Designing a minibinder against a Cytophagia thioredoxin family protein

The target is a thioredoxin family protein from Cytophagia: MKKIILLFALVSFVSVTQGQTLTDFNLKNVVDAKQISLKDYSSAPGLVIIFTSVACPFDGYYGNRLKELQNEYSGKLPILLVNSYTEAPEAEEWMLKTAQANGLTLPYLSDKDQVLMTQLNAQRSPEAFVLKNTNGQFTVAYHGAIDDNAQAETGVKQTYLKDAIVNLLSGKNIVQPSARPVGCYIRKK

Starting binder: DDDDDDDDEEDASEEEVAKEYLKRMLEDLRRAREEDGFSASEAERMMKQAVKNSGFPPLQQFAQRFMQQDDDDDDDDARRLRRRLLRRRRRG

The two are predicted to dock like this:
């Protein structure tokens, strides 16, 4: 009885966030002030979306790791940073300044109406999503933590996001579809 | 040279924004201590580093004054949360 209930609960949770098809969006990239839409990536094998913040203490650990992802996957897989925080310390001006200070040139989307956050049911920063593109339809294949150790990159034992990216690019199924993120809550408007 | 009055009024408004943001940061760090095993000393270091690296100057200014003062006003929610953040867990 408990195994059957747990199985149903697991299936329900996956239906809420995993397998979800992302609908189009149109958001400002603060790095170059241009608009970005999902259709811009229709020829890519997939898309990575990482919710992040300017001042959340957990995001502060990931600056170098985000730069490593940028350097490794540039030209192979689009990676988008997204800020859905509405407080003044998270405004577009400070998003741009922080990206510049960290040497990040990834597109950094201003989601201040929380459209993309709501679509993906993103709840924390940092929180990553890997979407598989099948004939122009983007579906969530991984969501959750970037890795298992915010405090110390050298102590990372589970590279959840990178493993998902590697499997996507290799045409393999993503074996672990989620891992609980550790970070600041993204508070709804 | 009357710009000081306007700057002071803007700073007061931005100070309230900074105070509320710091309160929310402290709530997230307290949750990490309760749920994710972060120590009090690590949470304090994370708070100080995030404030230091913030791009929003009113947060840096408010938090510096806040962290340097003795906590004489128990009605301040952010200061109460900071005290709870820094409190060691009960052993046992």
């Amino acid at each position: 009885m408990k195994k059957i209930i747990l199985l149903f609960a697991l299936v329900s949770f996956v239906s809420v966030t995993q397998g979800q098809t992302l609908t189009d969006f149109n958001l400002k990239n603060v790095v170059d002030a241009k608009q970005i839409s999902l259709k811009d990536y229709s020829s890519a094998p997939g898309l990575v979306i990482i919710f992040t913040s300017v001042a959340c203490p957990f995001d502060g650990y990931y600056g170098n790791r985000l730069k490593e992802l940028q350097n490794e996957y540039s030209g192979k897989l689009p990676i988008l940073l997204v800020n859905s925080y509405t407080e003044a310390p998270e405004a577009e001006e400070w998003m741009l300044k922080t990206a510049q200070a960290n040497g990040l040139t990834l597109p950094y989307l201003s989601d201040k109406d929380q459209v993309l956050m709501t679509q993906l049911n993103a709840q924390r920063s940092p929180e990553a999503f890997v979407l598989k593109n099948t004939n122009g339809q983007f579906t969530v294949a991984y969501h959750g933590a970037i890795d298992d150790n915010a405090q110390a990159e050298t102590g990372v034992k589970q590279t959840y996001l990178k493993d998902a990216i590697v499997n996507l690019l290799s045409g393999k199924n993503i074996v672990q579809p989620s891992a609980r993120p550790v970070g600041c809550y993204i508070r709804k408007k | 040279d009357d710009d000081d009055d306007d700057d002071d009024e803007e700073d007061a408004s931005e100070e309230e924004v900074a105070k509320e943001y710091l309160k929310r940061m402290l709530e997230d760090l307290r949750r990490a201590r309760e749920e994710d095993g972060f120590s009090a000393s690590e949470a304090e270091r994370m708070m100080k580093q995030a404030v230091k690296n913030s791009g929003f100057p009113p947060l840096q200014q408010f938090a510096q004054r806040f962290m340097q003062q003795d906590d004489d006003d128990d009605d301040d929610d952010a200061r109460r949360l900071r005290r709870r953040l820094l409190r060691r867990r009960r052993r046992g």

All structures and effects here come from computational prediction, not from measurement.

1. Q: The baseline, or best design so far, is initially the starting binder. Its Ala50 touches target Pro57, Phe56 rests on target Ala88, Pro89 and Trp94, and Leu59 grazes target Ala55. What does Ala50Pro + Phe56Tyr + Leu59Asp do?
A: The mutant scores far below the baseline. The binder shifts, Pro50 and Asp59 find no steady partner, and Tyr56 only brushes target Trp94. Proline may distort the second helix.

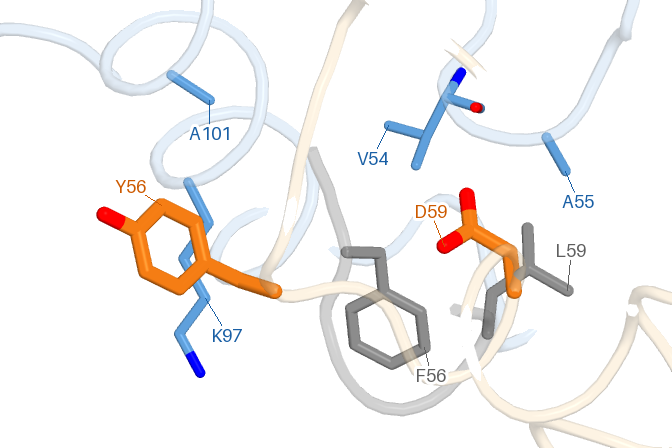
Phe56Tyr and Leu59Asp near target Val54, Ala55 and Lys97, with the old binder overlaid on the new pose (old side chains gray, new orange, target blue). These views use one predicted model apiece and draw its polar contacts as dashes; the discussion ignores those that don't recur across predictions.

2. Q: Binder Asp28 hydrogen-bonds to the target's Tyr185 backbone, Met46 covers target Pro57, Phe58 and Tyr61, Ala50 meets target Pro57, and Glu27 lacks steady contacts. How does Glu27Met + Asp28Lys + Met46Lys + Ala50Met fare?
A: It underperforms badly in silico, with no reliable binding arrangement. Lys46 plausibly brings charge into a hydrophobic patch.

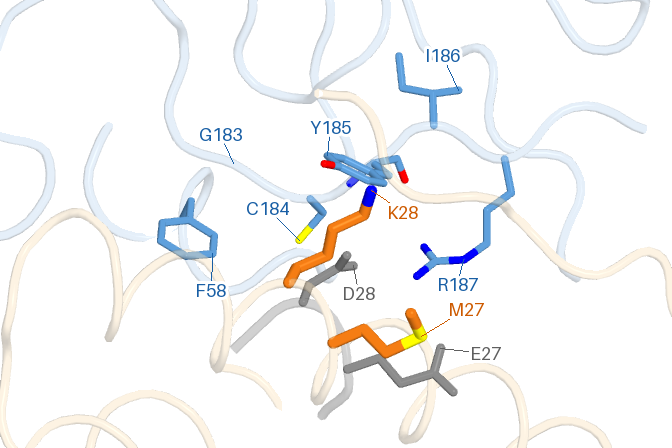
Asp28Lys and Glu27Met overlaid on the earlier pose, near target Cys184, Tyr185 and Arg187.

3. Q: Binder Arg24 forms a salt bridge with target Glu87 but also neighbors target Arg187. Gly55 grazes target Trp94, which Phe56 packs against. What follows from Arg24Met + Gly55Pro + Phe56Leu?
A: Predicted binding is essentially unchanged, and the baseline stays. In a shifted pose, Met24 lies against target Glu87, Pro89 and Glu90, and Leu56 keeps Trp94. New packing may offset the lost salt bridge.

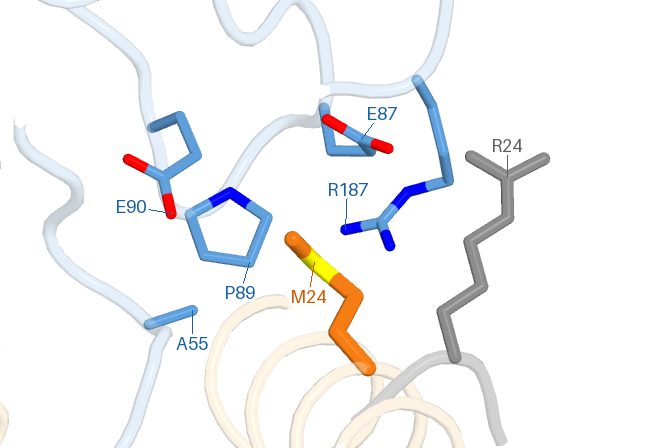
Arg24Met beside target Glu87, Pro89, Glu90 and Arg187.

4. Q: Binder Arg24 pairs with target Glu87, Asp28 touches target Cys184 and Tyr185, and Asp36 pairs with target Arg180. What about Arg24Glu + Asp28Gln + Asp36Glu?
A: The predicted effect is negative. Glu24 switches to target Arg187, while Gln28 and Glu36 preserve their predecessors' bonds, so the contacts offer no clear explanation.

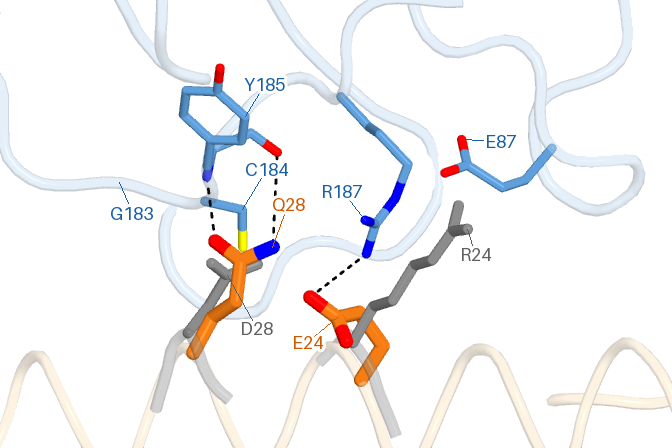
Asp28Gln and Arg24Glu near target Glu87, Tyr185 and Arg187.

5. Q: Binder Tyr21 touches target Ala55, Glu87 and Pro89 and hydrogen-bonds to Glu90. Arg31 lies on target Tyr185, and Met46 on the target's Phe58 patch. How does Tyr21Leu + Arg31Phe + Met46Glu compare?
A: It scores far lower, and its placement is uncertain. Leucine lacks tyrosine's ring and hydroxyl, and glutamate probably suits the nonpolar patch poorly.

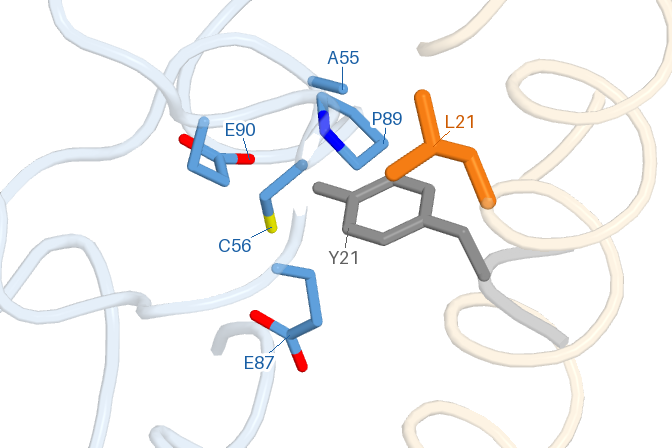
Tyr21Leu near target Ala55, Glu87, Pro89 and Glu90.

6. Q: Binder Phe38 packs against target Phe58, Gln151 and Val182, Asp28 and Arg31 meet target Tyr185, and Glu27 is free. What does Glu27Arg + Asp28Glu + Arg31Lys + Phe38Asp do?
A: Predicted binding is sharply reduced. The binder moves, and of the four only Glu28 holds contact, with target Pro57 and Cys184. Losing the Phe38 ring likely uncovers hydrophobic surface.

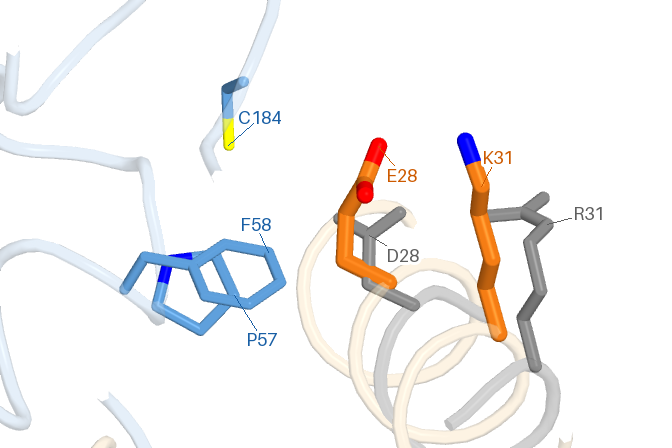
Asp28Glu and Arg31Lys near target Pro57, Phe58 and Cys184, with the old binder overlaid on the new pose.

7. Q: Binder Arg24 and Asp36 pair with target Glu87 and Arg180, Glu35 skims target Arg124, and Met46 covers target Phe58. How does Arg24Gly + Glu35Tyr + Asp36Trp + Met46Ile fare?
A: The predicted effect is strongly negative, and no dependable complex emerges. Both salt-bridging side chains are gone, and glycine may weaken the first helix.

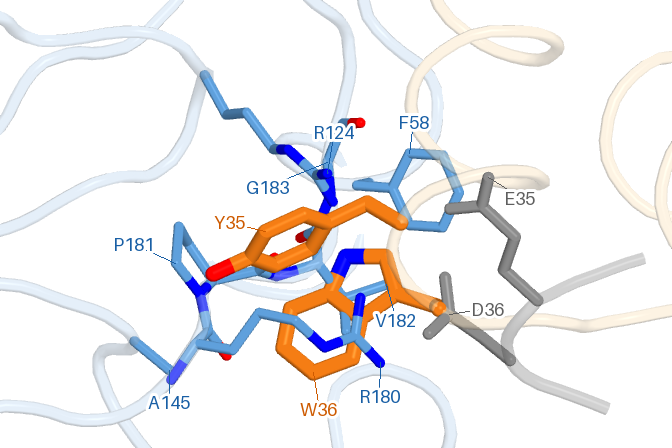
Asp36Trp and Glu35Tyr overlaid on the earlier pose, near target Arg124, Arg180 and Val182.

8. Q: Binder Arg31 rests on target Tyr185, Glu42 hydrogen-bonds to target Tyr61, and Ala40 has no steady partner. What follows from Arg31Asp + Ala40Asp + Glu42Gln?
A: The mutant falls far below the baseline. Neither aspartate engages the target, and Gln42 only brushes target Gln151. The lost Tyr185 packing may contribute.

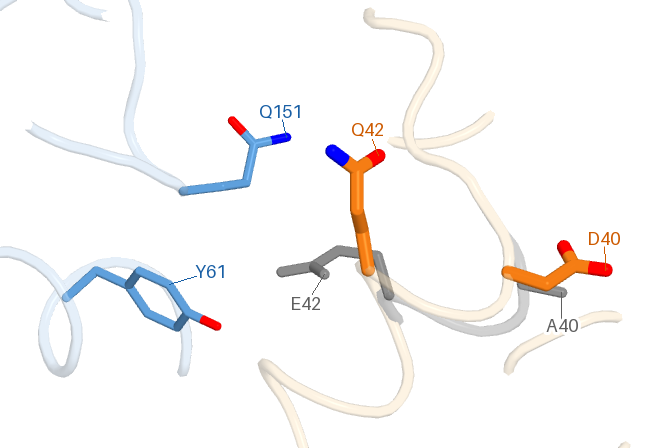
Glu42Gln and Ala40Asp, with target Tyr61 and Gln151.

9. Q: Binder Leu29 and Phe38 share target Phe58, while Arg24 meets target Glu87 and Arg31 target Tyr185. What about Arg24Met + Leu29Tyr + Arg31Phe + Phe38Leu?
A: It underperforms heavily in silico and cannot be placed with confidence. Reshaping two hydrophobic side chains may spoil the fit around target Phe58.

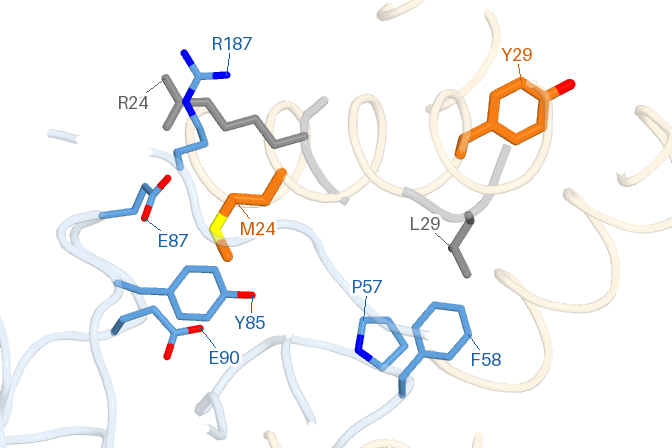
Arg24Met and Leu29Tyr near target Pro57, Phe58 and Glu87.

10. Q: Binder Val17 grazes target Ala88 and Pro89, Glu42 bonds to target Tyr61, Ala50 touches target Pro57, and Gly55 skims target Trp94 and Lys97. What does Val17Ala + Glu42Gln + Ala50Ser + Gly55Pro do?
A: Predicted binding is improved, and this mutant becomes the baseline. Gln42 hydrogen-bonds to target Gln151, Ser50 to the target's Ala55 backbone, and Pro55 packs against target Val54, Trp94 and Lys97. Proline may also stiffen the loop, but Pro55 and Gln42 both appeared earlier without a gain, so no single substitution earns the credit.

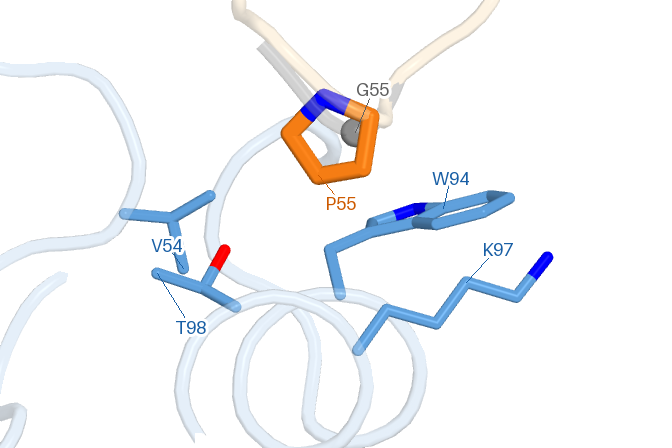
Gly55Pro beside target Val54, Trp94 and Lys97.

11. Q: Binder Ala17 grazes target Ala88, Leu29 covers target Pro57 and Phe58, and Phe38 touches target Phe58, Gln151 and Val182. How does Ala17Phe + Leu29Ala + Phe38Leu compare?
A: It scores far below the new baseline. The binder shifts, Phe17 finds no partner, and both Ala29 and Leu38 lose target Phe58, probably being too small to cover it.

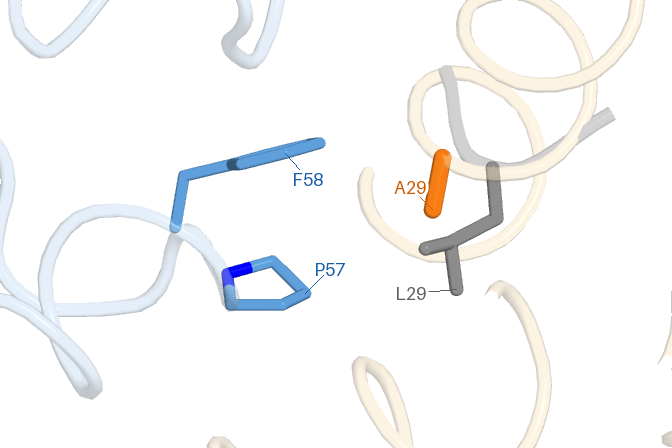
Leu29Ala beside target Pro57 and Phe58.

12. Q: Binder Tyr21 now hydrogen-bonds to target Glu90 and the Cys56 backbone, Asp28 pairs with target Arg187, and Ser54 skims target Ala55. What follows from Tyr21Leu + Asp28Tyr + Ser54Ile?
A: Predicted binding is greatly reduced. In an altered pose, Leu21 keeps only target Ala55, Ile54 is disengaged, and Tyr28 reaches target Tyr85 and Glu90. Those new contacts apparently cannot replace the lost bonds.

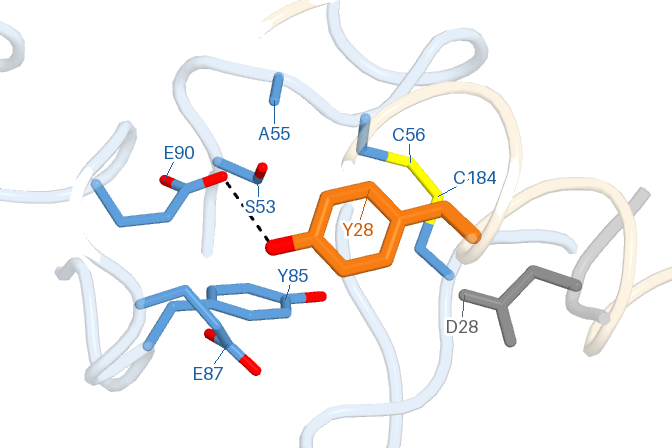
Asp28Tyr among target Ala55, Cys56, Tyr85 and Glu90.

13. Q: Binder Leu29 and Ala32 touch target Phe58, and Phe56 meets target Ala88, Pro89 and Trp94. How does Leu29Ile + Ala32Pro + Phe56Leu fare?
A: The predicted effect is strongly negative. Ile29 keeps its contacts and Leu56 lies on target Val54 and Trp94, but Pro32 loses target Phe58. Proline likely disrupts the first helix.

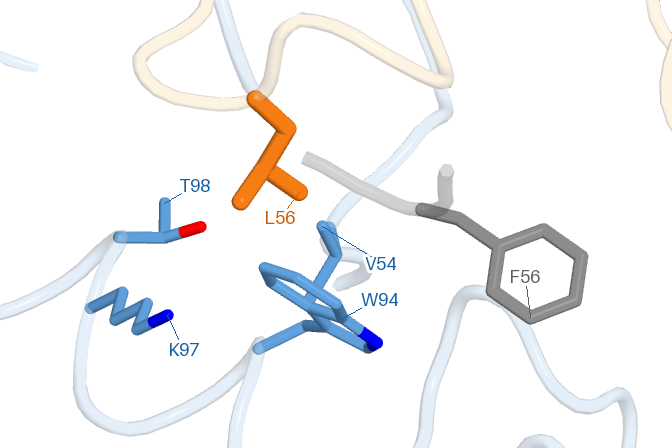
Phe56Leu near target Val54 and Trp94, with the old binder overlaid on the new pose.

14. Q: Binder Tyr21 bonds to target Cys56 and Glu90, while Glu35 and Asp36 pair with target Arg124 and Arg180. What about Tyr21Ile + Glu35Asp + Asp36Asn?
A: It scores much lower. Ile21 retains only target Pro89, and both salt bridges vanish, presumably because Asp35 is shorter and Asn36 uncharged.

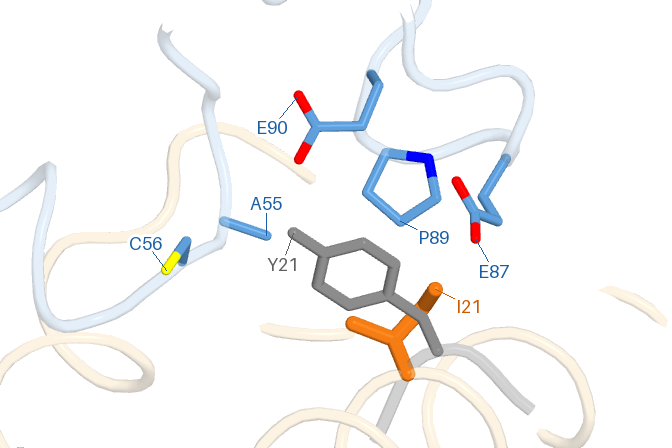
Tyr21Ile near target Ala55, Pro89 and Glu90.

15. Q: Binder Arg24 and Arg31 both sit near target Arg187, with Arg31 on target Tyr185, and Phe56 rests on target Trp94. What does Arg24Met + Arg31Asp + Phe56Leu do?
A: It underperforms by a wide margin in silico, despite easing the like-charge crowding. All three new residues touch the target, though binder Tyr21 loses its hydrogen bonds. Met24 and Leu56 were tolerated in mutant 3, which casts suspicion on Asp31 without isolating it.

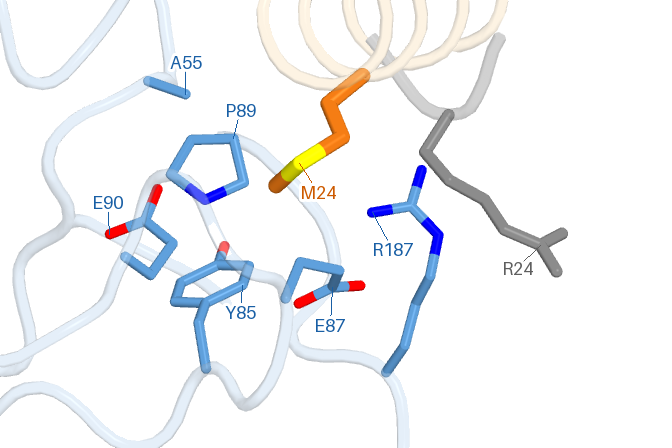
Arg24Met near target Glu87, Pro89, Glu90 and Arg187.

16. Q: Binder Met25 touches target Pro57, Met46 spans target Pro57, Phe58 and Tyr61, and Phe56 meets target Trp94. How does Met25Tyr + Met46Phe + Phe56Leu compare?
A: Predicted binding is severely reduced, with no trustworthy docking geometry. Two rigid rings may crowd a space that flexible methionines fit.

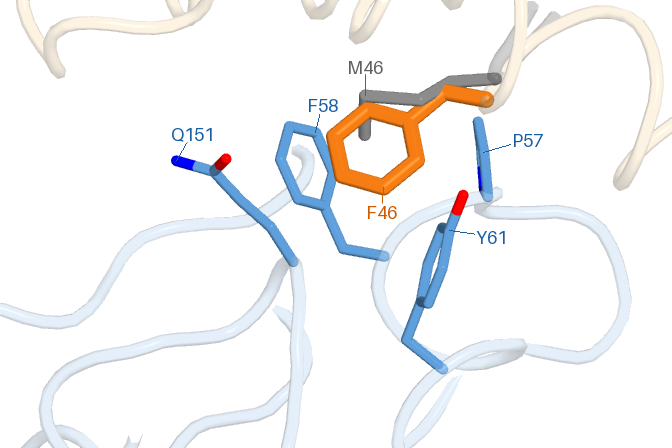
Met46Phe near target Pro57, Phe58 and Tyr61.

17. Q: Binder Glu20 and Gln49 have no steady contacts, and Phe56 touches target Ala88, Pro89 and Trp94. What follows from Glu20Val + Gln49His + Phe56Leu?
A: The mutant outperforms the baseline in silico and replaces it. Val20 packs against target Glu87 and Pro89, His49 against target Gly60 and Tyr61, and Leu56 keeps Trp94. Binder Ala17 settles onto target Ala88 and Pro89, while Tyr21 gives up its hydrogen bonds. The wider packing, and one fewer acid near target Glu87, may explain the gain.

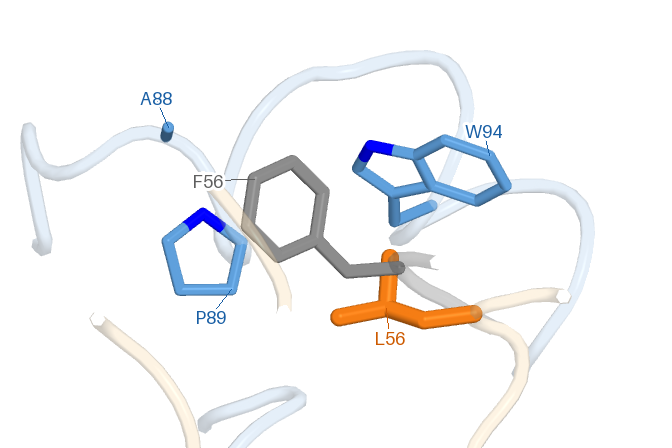
Phe56Leu beside target Ala88, Pro89 and Trp94.

18. Q: Binder Val20 touches target Glu87 and Pro89, Ala32 meets target Phe58, and Asp36 now pairs with both target Arg124 and Arg180. How does Val20Leu + Ala32Ile + Asp36Asn fare?
A: It scores far below the baseline. The binder shifts, Leu20 disengages, Ile32 adds target Tyr185, and Asn36 hydrogen-bonds to target Arg180. One hydrogen bond is probably a poor trade for two salt bridges.

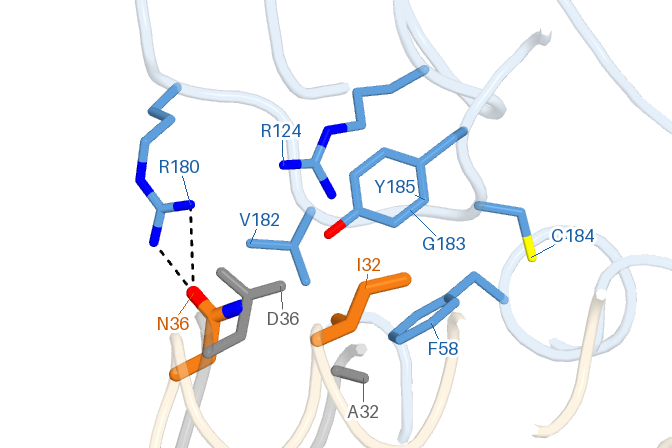
Ala32Ile and Asp36Asn near target Phe58, Arg124, Arg180 and Tyr185.

The best design overall is mutant 17, which has a confidently predicted interface and carries Val17Ala + Glu20Val + Glu42Gln + Gln49His + Ala50Ser + Gly55Pro + Phe56Leu: DDDDDDDDEEDASEEEAAKVYLKRMLEDLRRAREEDGFSASQAERMMKHSVKNSPLPPLQQFAQRFMQQDDDDDDDDARRLRRRLLRRRRRG

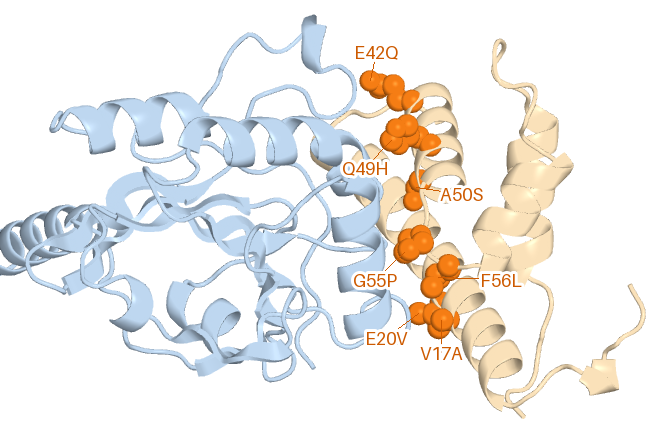
The final complex, with the target pale blue, the binder pale orange and side chains that differ from the start as orange spheres.

Since substitutions always came in groups, preferences at single positions are inferences. The predictions favor covering target Pro57, Phe58 and Tyr61 with hydrophobic binder residues: flexible Met25 and Met46, Leu29, a small Ala32 and an aromatic Phe38. They favor binder Tyr21 by target Ala55 and Pro89, apparently more for its ring than its hydrogen bonds, and Arg31 along target Tyr185. Acids suit the target's arginines, with binder Glu27 and Asp28 facing Arg187, and Asp36 facing Arg124 and Arg180.

At the edges, the predictions favor compact nonpolar Ala17 and Val20 near target Pro89, Pro55 and Leu56 on target Trp94, and polar Gln42, His49 and Ser50 by target Gln151, Tyr61 and Pro57, respectively. They disfavor proline within the first two helices, charge or rigid bulk at binder position 46, smaller side chains at 21 and 38, and neutralizing Asp36.